Biochemist: A proline juts from one of the target's helices, in the middle of the site. The target is a MarR family winged helix-turn-helix transcriptional regulator from Thermanaerothrix, and the binder is a 65-residue minibinder.

The target sequence is MDEREELILRLREWMDVFMVHSMHELFRYVRGTGLSMPQFNVLMALYYKENCAVSDLSERMEITLAAASQLVDRLVQSGLLERVEDPQDRRSKRLSLTPKGRAMVETGINLRFRWMDNVVKHLEIEEIQQISQAIERLSQVARAIELPEAHFRR

The binder starts as MDFFSGLTPEEREAAVAKGKASPPFVFYVINLQDLRKMGLLDERTERFLKAAEPVYERYVDKYNR

Structural biologist: That is the target's Pro38, and the binder's second helix lies across it with Asn31, Asp34 and Leu35. All the structures and outcomes here are computed predictions, with no experiment behind them.

Biochemist: Do the replacements D2Q, P23D, D34E and D42Q strengthen binding?

Structural biologist: No, predicted binding gets far weaker, with no reliable bound structure. Originally, the binder's Pro23 rests on the target's Met19 and Val20, while binder Asp34 forms a salt bridge with target Arg31. Charge at that greasy patch or glutamate's extra length could be responsible.

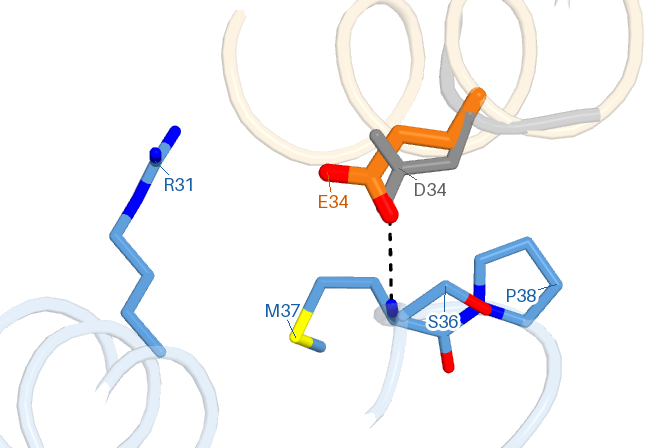
D34E near the target's Arg31, Ser36, Met37 and Pro38, with the old side chain gray, the new one orange and target residues blue. Dashes in these pictures mark polar contacts in a single prediction; the text goes by what most predictions agree on, which may be fewer bonds.

Biochemist: Is the variant with D2G, P24K, Y28F and L35M a gain, a loss or neutral?

Structural biologist: A predicted loss. The binder's Met35 keeps the target's Pro38 and reaches its Ile63, but binder Phe27 loses target Phe27. Light touches from binder positions 24 and 28 also vanish, perhaps outweighing the new contact.

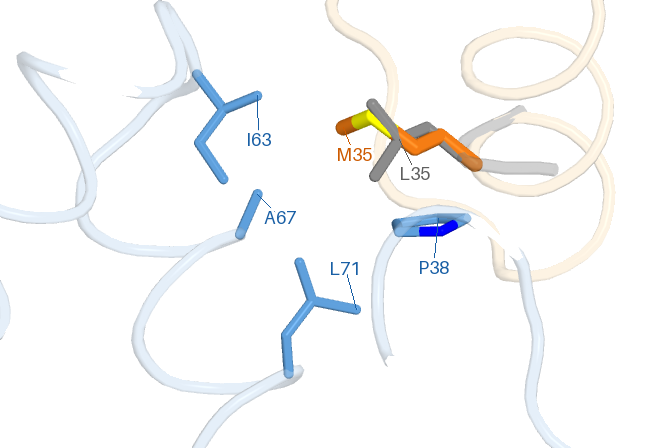
L35M with the target's Pro38, Ile63, Ala67 and Leu71.

Biochemist: True or false: F3M, P9Q and L35F together favor binding.

Structural biologist: False; they are expected to disfavor it heavily. The binder's Phe35 adds the target's Ile63 and Leu71, and its Met3 finds target Met44. Yet binder Phe4 loses target Leu26, and binder Asp42 loses target Thr64. The bulkier ring may disturb the fit elsewhere.

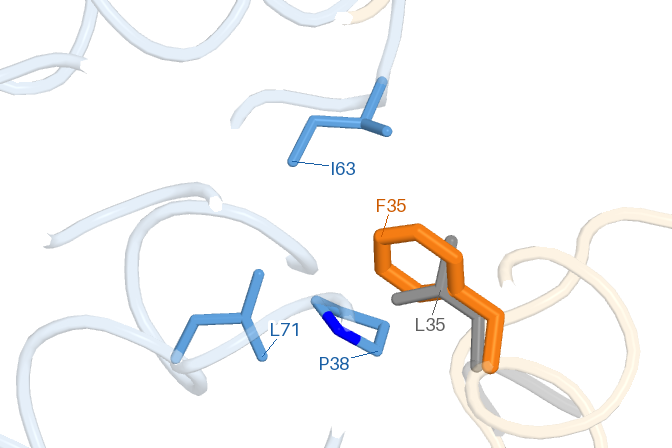
L35F with the target's Pro38, Ile63 and Leu71.

Biochemist: Would D34V, M38N and L40Y make a stronger or a weaker candidate?

Structural biologist: Much weaker, the prediction suggests, and its placement is uncertain. Valine cannot make binder Asp34's salt bridge, and tyrosine may crowd the spot where binder Leu40 meets the target's Ala67, Gln70 and Leu71.

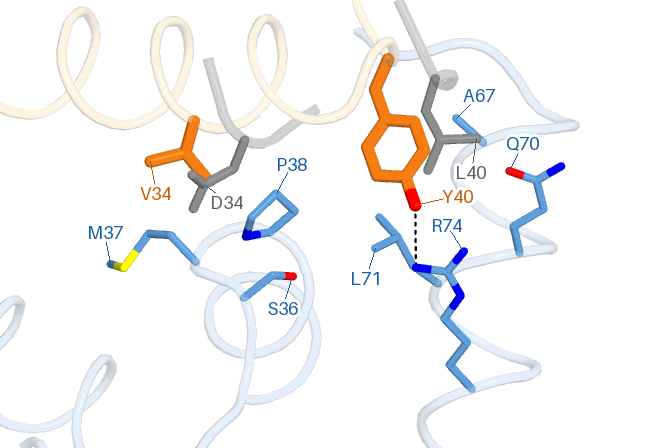
L40Y and D34V with the target's Ser36, Pro38, Ala67, Gln70 and Leu71.

Biochemist: Where do P23N, F27L and D42E fall: stronger binder, weaker binder or no change?

Structural biologist: A far weaker predicted binder, without a dependable docking. The binder's Pro23 and Phe27 normally cover the target's Met19, Val20, Met23 and Phe27. A polar amide and the loss of an aromatic ring plausibly spoil that hydrophobic cover.

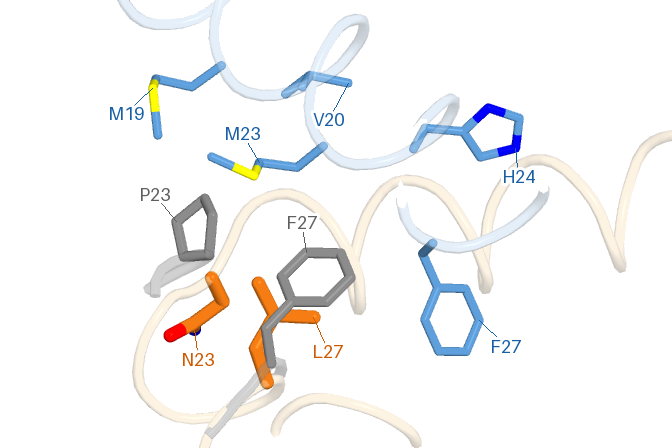
F27L and P23N with the target's Met19, Val20, Met23 and Phe27.

Biochemist: Do G6S, V26A, I30V and R58E strengthen binding?

Structural biologist: No, modelled binding stays about the same, so we keep the starting design. The binder's Val30 meets the target's Phe27 as isoleucine does, despite being a carbon smaller. The other positions make no lasting contact before or after.

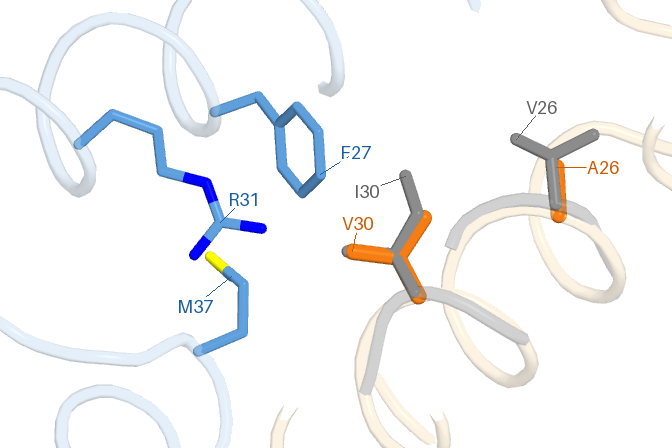
I30V and V26A with the target's Phe27, Arg31 and Met37.

Biochemist: How would you label R12K, N31S, L40V and Y63W: gain, loss or neutral?

Structural biologist: A large predicted loss. The binder's Lys12 preserves the salt bridge to target Glu62, and its Trp63 still meets target Val20. But binder Ser31 loses asparagine's hydrogen bond to target Asn41, and binder Val40 keeps target Ala67 while losing Gln70 and Leu71. Both seem too short.

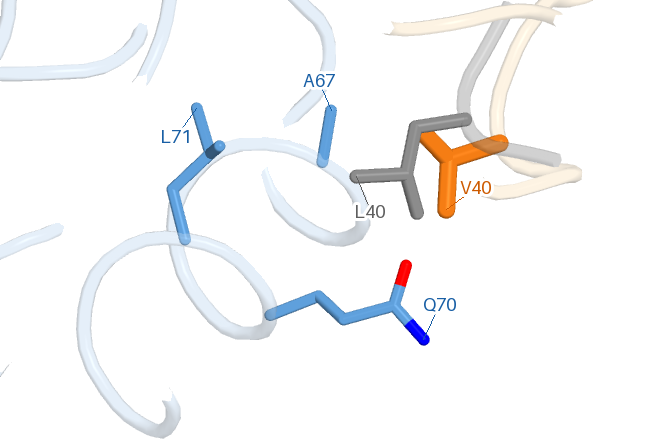
L40V with the target's Ala67, Gln70 and Leu71.

Biochemist: True or false: F4Y, F27N, D34H and Y59I favor binding.

Structural biologist: False; they strongly disfavor it in the prediction, which yields no trustworthy complex. The binder's Phe4 normally nestles against the target's Met23, Leu26 and Met44, where a hydroxyl may be unwelcome. The binder also gives up its ring at 27 and its acid at 34.

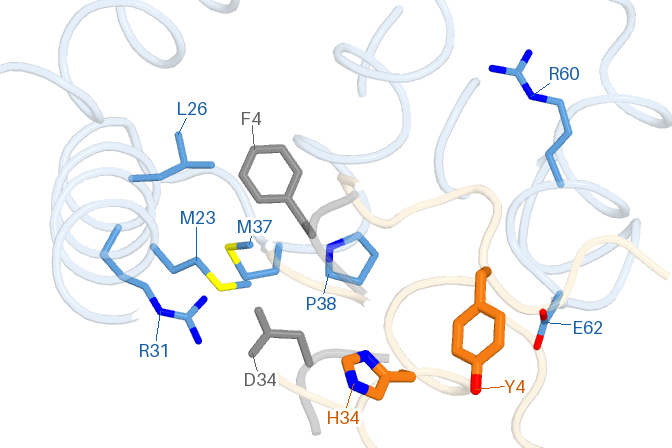
F4Y and D34H laid onto the earlier design's pose, with the target's Met23, Leu26, Arg31 and Pro38.

Biochemist: Is the variant with F4Y, F27Y and D34K a stronger or a weaker candidate?

Structural biologist: Far weaker by prediction, with no clear binding position. Lysine at binder position 34 would face the target's Arg31, turning attraction into repulsion. That is a plausible cause, but the tyrosines cannot be judged separately.

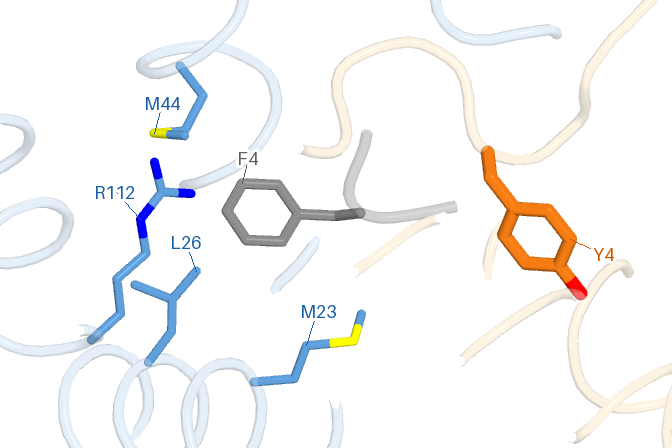
F4Y laid onto the earlier design's pose, with the target's Met23, Leu26, Met44 and Arg112.

Biochemist: Sort M1R, F4L, L35R and M38Q: stronger, weaker or unchanged?

Structural biologist: Much weaker, as computed, and the binder cannot be placed with confidence. Its Leu4 offers less surface than phenylalanine, and its Arg35 would bring charge to the target's nonpolar Pro38. Either might hurt.

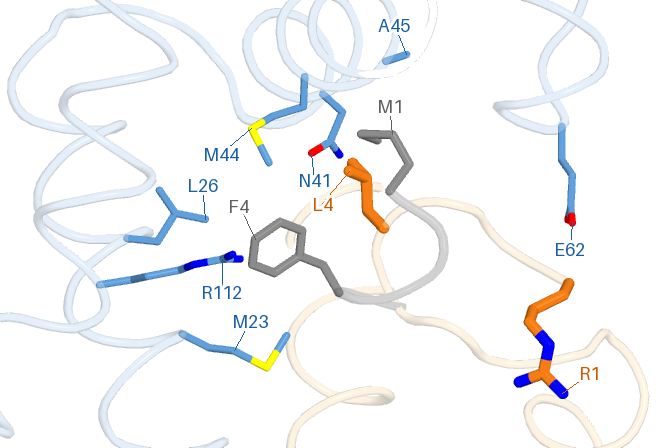
F4L and M1R laid onto the earlier design's pose, with the target's Met23, Leu26, Met44 and Arg112.

Biochemist: Does combining F4Y, R12K, L35V and L40V strengthen binding?

Structural biologist: No, expected binding drops sharply, and the bound arrangement is unresolved. The binder's leucines reach the target's Pro38 and Leu71, and valines may fall short. Tyrosine again brings a hydroxyl to binder Phe4's greasy surroundings.

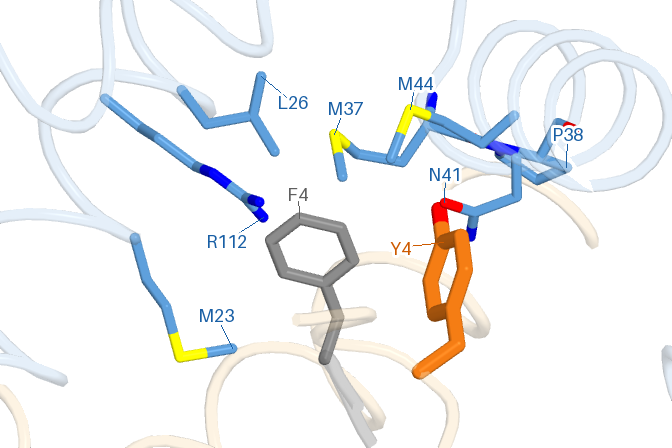
F4Y laid onto the earlier design's pose, with the target's Met23, Leu26 and Met44.

Biochemist: Gain, loss or neutral for M1I, L40E and Y63R?

Structural biologist: A loss, as modelled. The binder's Glu40 hydrogen-bonds to the target's Thr64 and Gln70 but leaves Leu71, and binder Arg63 abandons target Val20. The salt bridge from binder Asp34 goes too. The new polar bonds, and extra packing by binder Leu35 and Met38, apparently fail to compensate.

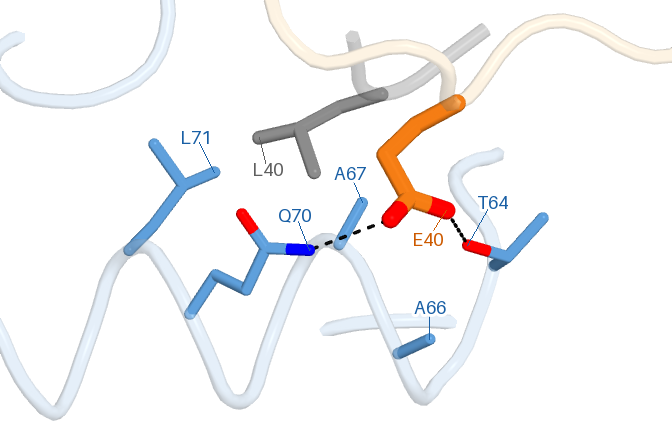
L40E with the target's Thr64, Ala66, Ala67, Gln70 and Leu71.

Biochemist: True or false: F27Y, K37E and M38E favor binding.

Structural biologist: True, the prediction says, and this becomes the best design so far. The binder's Met38 lay against the target's Gln39, Leu71 and Arg74; its Glu38 instead hydrogen-bonds to target Ser36 and pairs with Arg74. Binder Tyr27 retains target Met23 and Phe27, binder Pro24 gains Met23, and position 37 stays out of contact. A polar side chain may suit this edge, though the credit is shared.

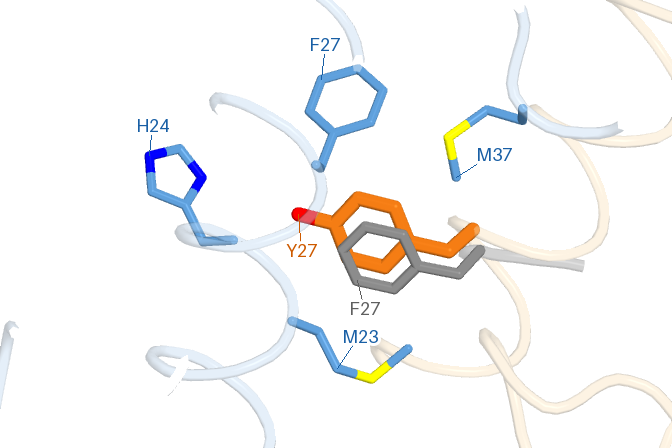
F27Y with the target's Met23, His24, Phe27 and Met37.

Biochemist: Building on that, would F4L, L35Y and L40E give a stronger or a weaker candidate?

Structural biologist: Far weaker, it seems from the prediction, which finds no convincing fit. The binder's Phe4, now against the target's Leu26, Phe27 and Met37, shrinks, while its leucines by target Pro38 and Leu71 turn bulky or charged. All these hydrophobic contacts could suffer.

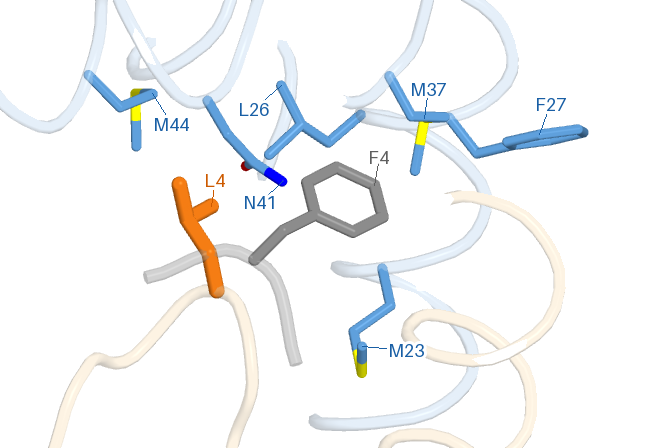
F4L laid onto the earlier design's pose, with the target's Leu26, Phe27 and Met37.

Biochemist: Which bin takes P9A, N31M, L35V and E38L: stronger, weaker or no change?

Structural biologist: Much weaker predicted binding, with the docking in doubt. The binder's Met31 cannot reproduce the hydrogen bond to target Asn41, nor its Leu38 the polar links to target Ser36 and Arg74. Those partners may be left unsatisfied.

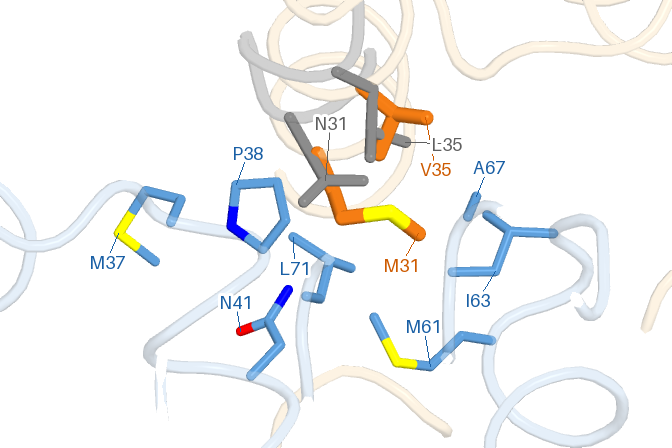
N31M and L35V with the target's Met37, Pro38, Asn41 and Ile63.

Biochemist: Do R12Y, L40M and Y63L strengthen binding?

Structural biologist: No, computed binding is far weaker, and no credible complex emerges. Tyrosine lacks the charge that pairs binder Arg12 with target Glu62, and flexible methionine may fit against target Leu71 less snugly than leucine.

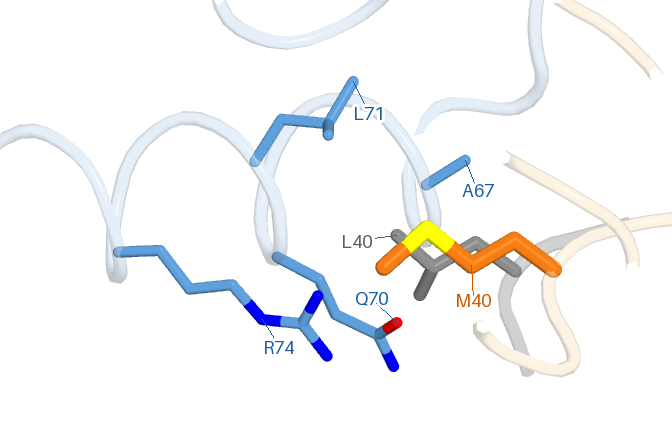
L40M with the target's Ala67, Gln70, Leu71 and Arg74.

Biochemist: Are I30V, E38Q, T45H and N64G a gain, a loss or neutral?

Structural biologist: A predicted gain, and these carry forward into the best design so far. The binder's Gln38 keeps the hydrogen bond to target Ser36 without the Arg74 salt bridge. Binder His45 bonds to the backbone of target Glu62, which threonine does not reach. Binder Val30 still meets target Phe27, and binder Gly64 grazes target His24.

The binder also shifts: its Asp2 gains the target's Met44 and a salt bridge to Arg112, and its Phe3 finds target Phe18, while its Asp34 loses target Arg31. The benefit may lie in this whole rearrangement.

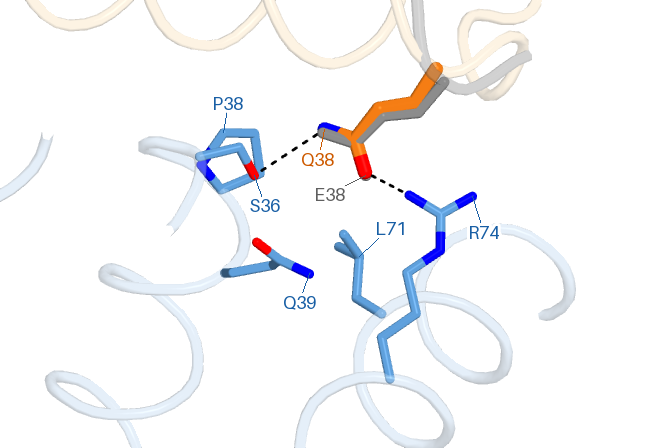
E38Q with the target's Ser36, Pro38, Gln39, Leu71 and Arg74.

Biochemist: True or false: adding Y27L, Y28S and Y59F favors binding.

Structural biologist: False; predicted binding falls steeply. The binder's Tyr27 hydrogen-bonds to the target's Asn41 and touches Met37, whereas leucine keeps only target Met23 and Phe27. Binder Tyr59 bonds to target His24 and leans on Met23, whereas phenylalanine loses contact. Binder Asp2's salt bridge also disappears. The hydroxyls may help hold the shifted arrangement.

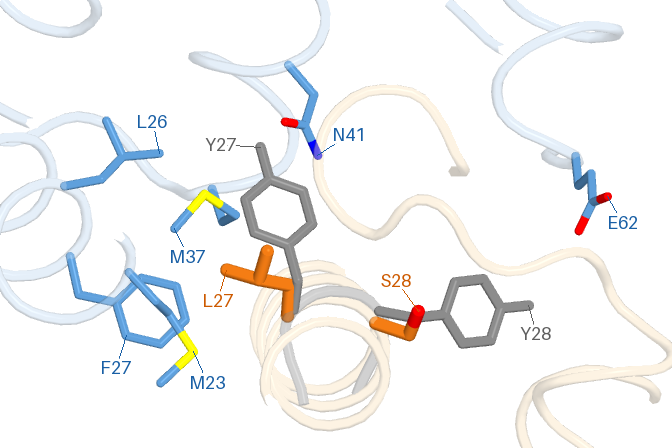
Y27L and Y28S with the target's Met23, Phe27, Met37, Asn41 and Glu62.

Biochemist: Which design is best overall?

Structural biologist: The one carrying F27Y, I30V, K37E, M38Q, T45H and N64G. It is predicted to bind far better than the start, with a confidently modelled interface.

Its sequence is MDFFSGLTPEEREAAVAKGKASPPFVYYVVNLQDLREQGLLDERHERFLKAAEPVYERYVDKYGR

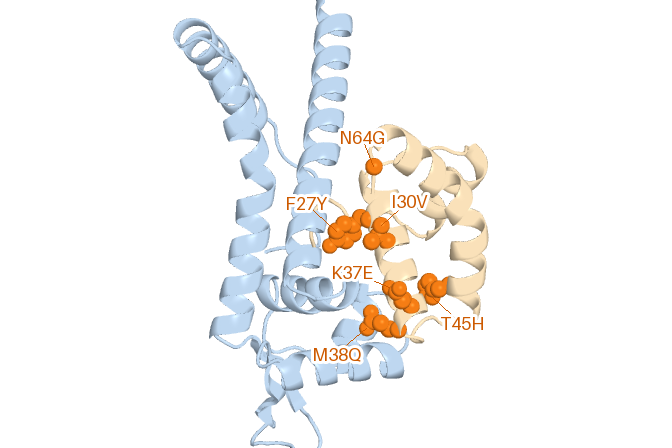
The final complex, with the target pale blue, the binder pale orange and side chains that differ from the start as orange spheres.

Biochemist: So what does this target want from a binder?

Structural biologist: The predictions favor hydrophobic cover for the target's Phe18, Met19, Val20, Met23 and Phe27, supplied by the binder's Phe3, Phe4, Pro23, Tyr27 and Val30. They favor leucines at binder positions 35 and 40, against target Pro38 and Leu71.

Around these they favor well-placed polar groups: the binder's Tyr27 and Asn31 for target Asn41, its Gln38 for Ser36, its Tyr59 for His24, and its Asp34 and His45 for the target backbone. Binder Asp2 and Arg12 offer opposite charges to target Arg112 and Glu62.

Avoid shortening the leucines, putting charge on the hydrophobic patches or removing those hydrogen-bonding groups. Every variant that replaces binder Phe4, Asp34, Leu35 or Leu40 is predicted to bind more weakly, though always alongside other replacements, so no single position's role is isolated.